A minibinder against NADH dehydrogenase I subunit F

The binder covered a largely acidic surface of bacterial NADH dehydrogenase I subunit F, formed mostly by helices and loops, with a small nonpolar patch among the charges. All structures and binding effects described here were computed, not measured.

Target sequence: MKLAKYQEGLNALCFVDLLSLKNPSLRVKLDKSKNYNISCIEDKNLKASFCKCEIASVPFVLALLCKMSMDEFDDLDEGYLSAESCFGEEEALEILEFLKEAKCIIFDENLYQHKDFENIKYFLEKLCHKFNLLLICSNENEENLSIQNSFNALLELDNFDGTIIMQVPLRDKNLHCSSSFALIAKVKDEDKINLKINTQEFTTIVKINHDLKGTVALFDYESAGFAFSKAQVKVIK

Starting binder, 76 residues: MRRFREAGSTPEDALRVIVSAPPEDYEEALEFTEELAKSLSEEDRERLRRRLRDDYLQTIRDREYRKKLWEILSRR

Here is the predicted structure of the unmutated complex.
Amino acid sequence: MKLAKYQEGLNALCFVDLLSLKNPSLRVKLDKSKNYNISCIEDKNLKASFCKCEIASVPFVLALLCKMSMDEFDDLDEGYLSAESCFGEEEALEILEFLKEAKCIIFDENLYQHKDFENIKYFLEKLCHKFNLLLICSNENEENLSIQNSFNALLELDNFDGTIIMQVPLRDKNLHCSSSFALIAKVKDEDKINLKINTQEFTTIVKINHDLKGTVALFDYESAGFAFSKAQVKVIK
Amino acid sequence: MRRFREAGSTPEDALRVIVSAPPEDYEEALEFTEELAKSLSEEDRERLRRRLRDDYLQTIRDREYRKKLWEILSRR
């Protein structure tokens, strides 16, 4: 399947975490259209209706949309897909109605690093074919996607319980977190901290952002992997 | 069950106690959630389902517990 480049005015269904930070020029172009964004984190700078879902649950959301719009997916268990994603039948019906007026799906470039990306690509193609949509990556690359002839059993989501870091471009190198994250991590605003993320280690400053909710904090660091990771947080005495 | 039945008079008060349950109380909390869902109007049940997702999802640390809560509140 050939990826397209976004053109201003196209109504878009987005599966992008914080598009406003990842591609500000694309975010500006989306101001001229009617859009929805399905993500685990609200993007208040994106002009889109927001549907919240679980971290990394995009394969289950896409499968539910396929299940509810195409007879070939009748074997899929709606209850299971909904429980994995916390994205329900009412949300899916709203999105399917929007897809009748949509022109494209924009997916997060970080989904290339999702362990179930093969199923994600399959379901994206099915939806784009059903609703006659362009498929666009959030970085607007125009490569060809290799897509399987069938989908596999959906892979179980990793455990994202606890203090989670989302890798995302920021204007600074501080850890931006909610009050809830700060309480769980036992840190205060302006604390100097040590962060361990997988095999990497960082020293940074905590900035509490009252617009953020939950256990996901934002941090700009170089990573080749999936954007969401568990972190170990320690205050530097 | 007593702490959940004493959660206050509104469905929202009950939800707040349910989502805060410690692991040792999960089985009791799930039983109470099922009773609560059966007693609610469809409008109230849907309101609680959306509130679970929007306000509490990332505060419930046990994934299986929040999946079971979602399943109960999603039944029509």

The first mutant changed binder Lys67 to Val, in helix 5, where the lysine had formed a salt bridge with target Glu84. Predicted binding was far weaker. The binder could no longer be placed reliably, probably because valine lacks both the charge and the reach to pair with a carboxylate.

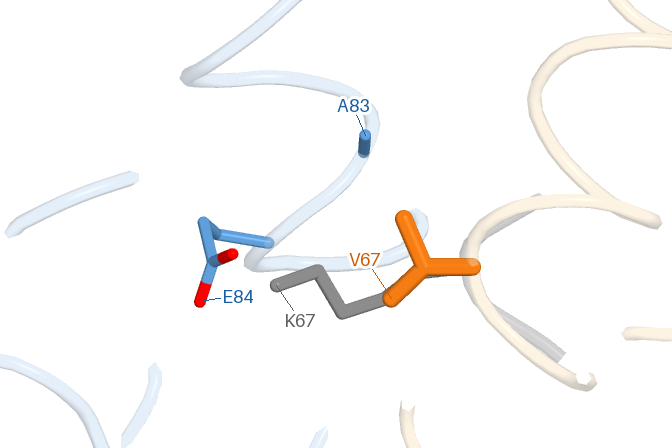
Lys67 to Val near target Ala83 and Glu84, with the old side chain gray, the new one orange and target residues blue. In every panel, a dashed line is a polar contact in that particular model; the text counts only contacts that most of the models share.

One turn away, binder Arg63 to Glu replaced a residue that paired with target Glu84 and lay against Leu157. It ranked far worse. No dependable pose emerged, suggesting that the acidic surroundings repelled the reversed charge.

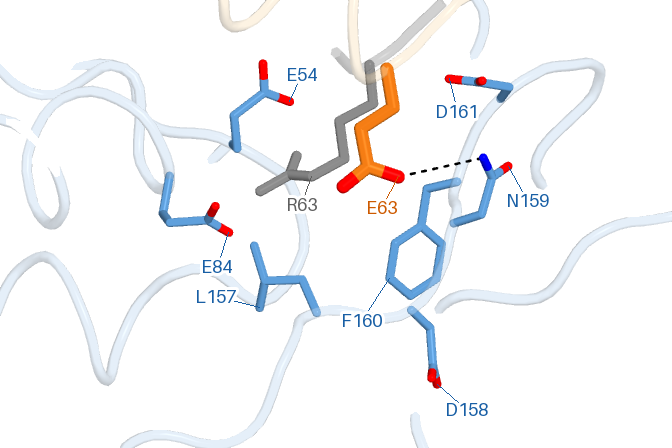
Arg63 to Glu beside target Glu54, Glu84, Leu157 and Asp161.

Binder Trp70 to Phe altered a helix 5 ring that hydrogen-bonded to target Ser82 and covered Cys86 and Phe87. Predicted affinity was lower. Phenylalanine still met all three residues but made no hydrogen bonds, which may explain the cost in this pose.

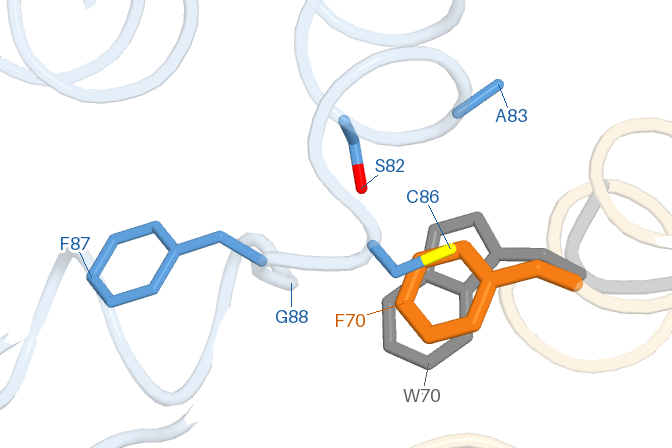
Trp70 to Phe with target Ser82, Cys86 and Phe87.

In binder helix 4, Glu46 to Asp was combined with Arg53 to Leu. The glutamate had sat near target Glu90, while the arginine touched target Lys52 and paired with Glu91. This mutant came out far behind in the prediction, with no convincing pose. The lost salt bridge was a plausible cause, though neither mutation was tested alone.

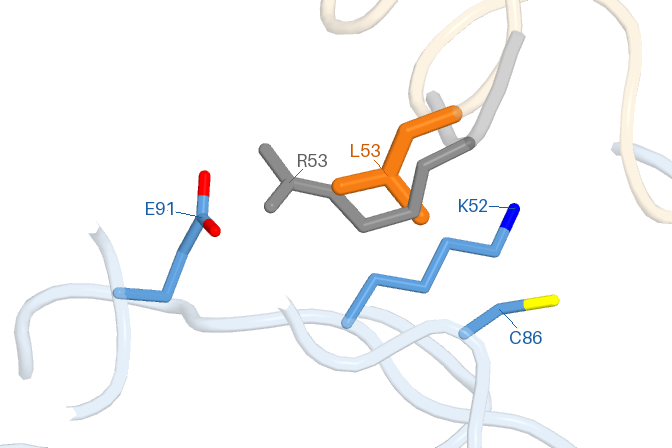
Arg53 to Leu near target Lys52, Cys86 and Glu91.

Binder Gln58 to His changed a loop residue that hydrogen-bonded to the backbone of target Cys40 and rested on Gly214. The ranking hardly moved. Histidine kept the Gly214 contact and made a backbone hydrogen bond with target Thr215, apparently an even trade.

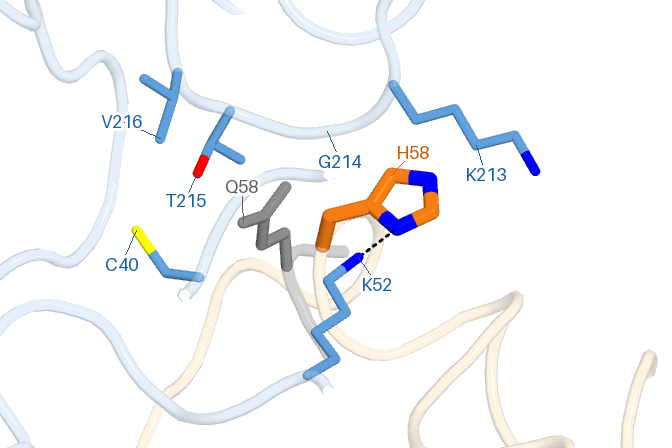
Gln58 to His among target Cys40, Gly214 and Thr215.

Next came binder Glu71 to Arg, at a helix 5 position lying against target Ala83. Predicted binding was stronger, and this mutant replaced the starting design as the current lead. Arginine made the same contact, so the gain may have reflected longer-range electrostatics with the acidic surface.

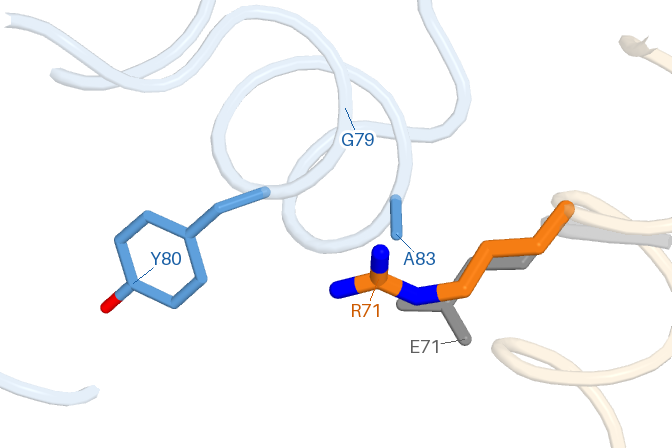
Glu71 to Arg beside target Gly79, Tyr80 and Ala83.

In the binder loop, Arg61 to Pro replaced a residue that only grazed target Asp161. Predicted affinity was essentially unchanged, and the mutation was not kept. A backbone hydrogen bond to target Gly162 appeared, and the arginine had presumably contributed little.

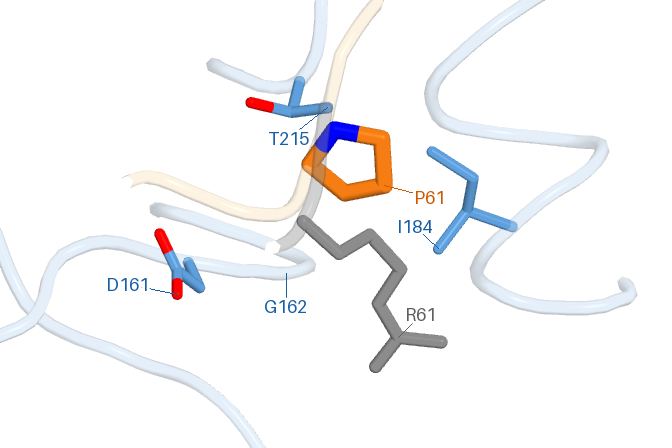
Arg61 to Pro near target Asp161 and Gly162.

Binder Arg71 to Lys revisited the contact with target Ala83. It ranked level with the current lead, so arginine stayed. Lysine rested on the same alanine, suggesting that either long, positive side chain would serve.

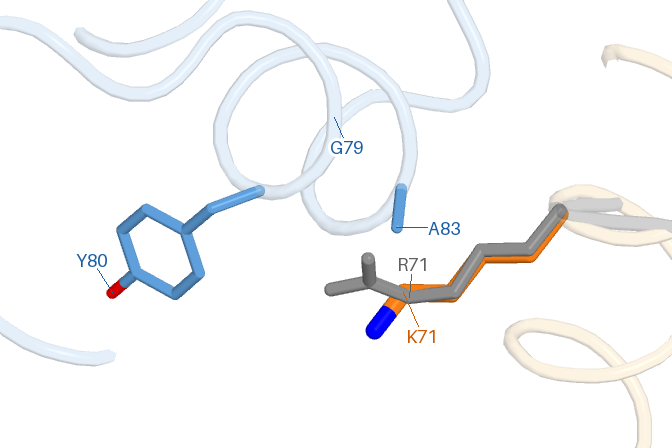
Arg71 to Lys beside target Gly79, Tyr80 and Ala83.

The next mutant combined binder Arg66 to Tyr with Trp70 to Ser, both in helix 5. The arginine had bridged target Glu54 and Asp161, and the tryptophan had covered target Ser82, Ala83, Cys86 and Phe87. Predicted binding was about the same, and the current lead stood. In a shifted pose, serine made little contact, while the new tyrosine and binder Tyr56 both reached target Cys86. Those rings may have compensated for the missing tryptophan.

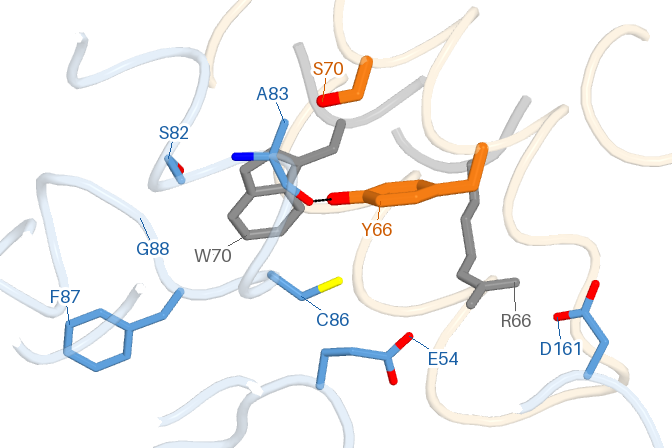
Trp70 to Ser and Arg66 to Tyr with target Glu54, Ala83, Cys86 and Asp161.

Binder Gln58 to Asp changed a residue that, in the current lead, only brushed target Lys52, Gly214 and their neighbors. The mutant came out ahead in the prediction and became the current lead. Aspartate formed a salt bridge with Lys52, a likely source of the gain that neither glutamine nor histidine had offered. Binder Arg71 also picked up target Asp77 and Gly79.

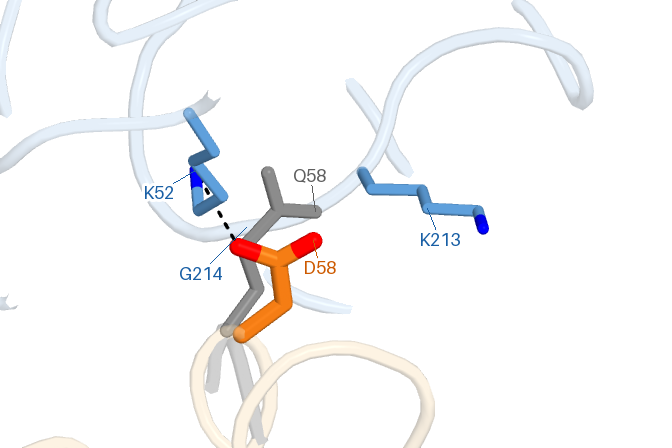
Gln58 to Asp near target Lys52, Lys213 and Gly214, with the old binder laid onto the new pose.

Next door, binder Leu57 to Ser replaced a side chain nestled against target Cys86. By the model, this mutant was far less likely to bind. Serine merely skimmed target Lys52, and helix 4 lost salt bridges to target Glu90 and Glu91. The leucine's nonpolar bulk had probably helped seat the binder.

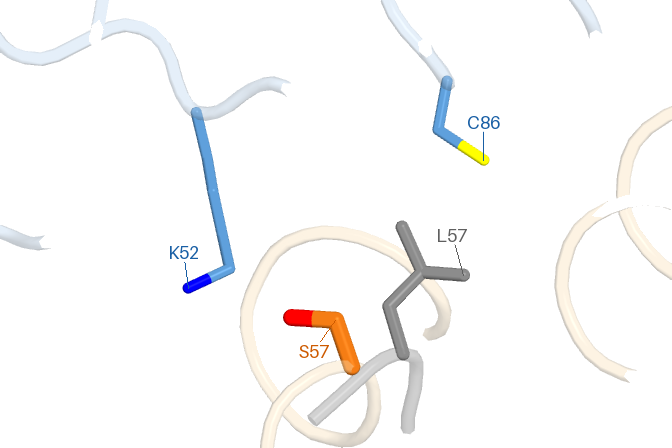
Leu57 to Ser with target Lys52 and Cys86.

At the binder's C-terminus, Arg76 to Lys exchanged a residue with no persistent target contact in the current lead. Predicted affinity held steady, and arginine was retained. Lysine paired with target Glu89, but a salt bridge at a chain end may be too mobile to add much.

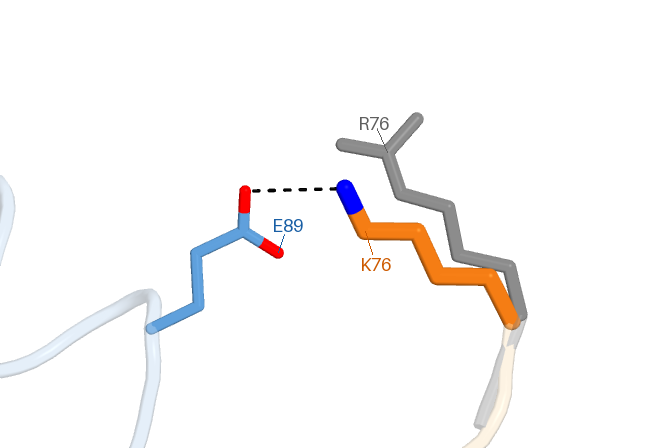
Arg76 to Lys near target Glu89.

Binder Arg49 to Tyr came together with Arg66 to Asn. The first arginine had paired with target Glu90 and Glu91, the second with target Glu54 and Asp161. The pair ranked far worse. The pose moved, with tyrosine touching target Gly88 and hydrogen-bonding to Glu91, and asparagine finding no lasting partner. Losing two positive charges may have been too much, though their effects could not be separated.

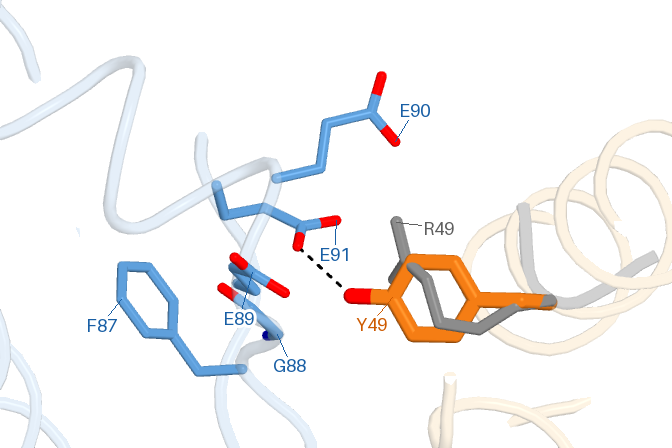
Arg49 to Tyr beside target Gly88, Glu90 and Glu91.

Binder Arg63 to Glu was then made in the current lead, where the arginine still engaged target Glu84 and Leu157. Again, predicted binding was far weaker. The glutamate lay close to target Glu54 and Asp161, supporting charge repulsion as the explanation despite new hydrogen bonds to target Asn159 and Phe160.

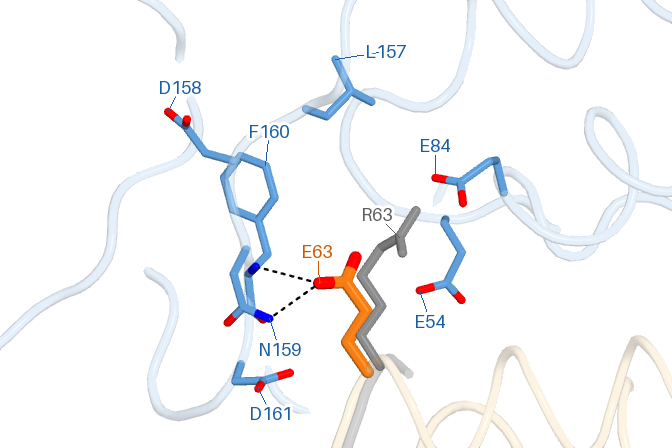
Arg63 to Glu among target Glu54, Asn159, Phe160 and Asp161.

Binder Asp62 to Asn was paired with Arg66 to Leu. The loop aspartate had sat near the like charge of target Asp161, while the arginine bridged that residue and target Glu54. Predicted affinity was higher, and both mutations were kept. The new residues made only glancing contacts, asparagine with target Asp161 and leucine with Cys86, but binder Arg53 and Leu57 gained packing. Relief of repulsion or closer seating could have helped, and neither mutation could be credited alone.

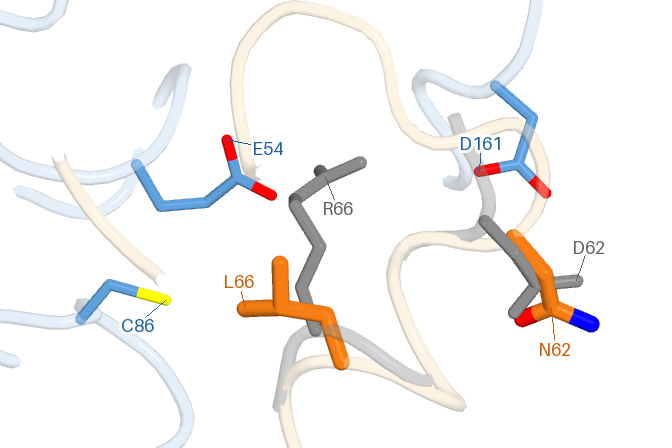
Arg66 to Leu and Asp62 to Asn with target Glu54, Cys86 and Asp161.

That mutant was the best overall, carrying Gln58 to Asp, Asp62 to Asn, Arg66 to Leu and Glu71 to Arg. It ranked far better than the start, with a confidently predicted interface.

Final binder: MRRFREAGSTPEDALRVIVSAPPEDYEEALEFTEELAKSLSEEDRERLRRRLRDDYLDTIRNREYLKKLWRILSRR

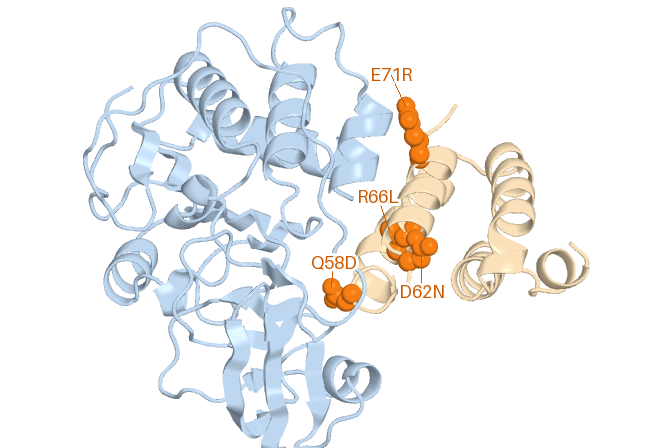
The final complex, with the target pale blue, the binder pale orange and side chains that differ from the start as orange spheres.

The predictions favored long, positive side chains facing the target's acids. In the final model, binder Arg49, Arg50 and Arg53 met target Glu90 or Glu91, binder Arg63 and Lys67 had switched their salt bridges from target Glu84 to Glu54, and binder Arg71 reached target Asp77. The local exception was binder position 58, where aspartate suited target Lys52. Amid these charges, the model preferred binder Leu57 and Trp70 over target Cys86, with the tryptophan also hydrogen-bonding to target Ser82; its loss was tolerated only alongside tyrosine at binder position 66.

Not every salt bridge was needed, since neutral residues at binder positions 62 and 66 were favored as a pair. The changes to avoid, by these predictions, were an acid at binder position 63, a short nonpolar residue at 67, a small polar one at 57 and, less certainly, removal of the arginines at 49 and 53.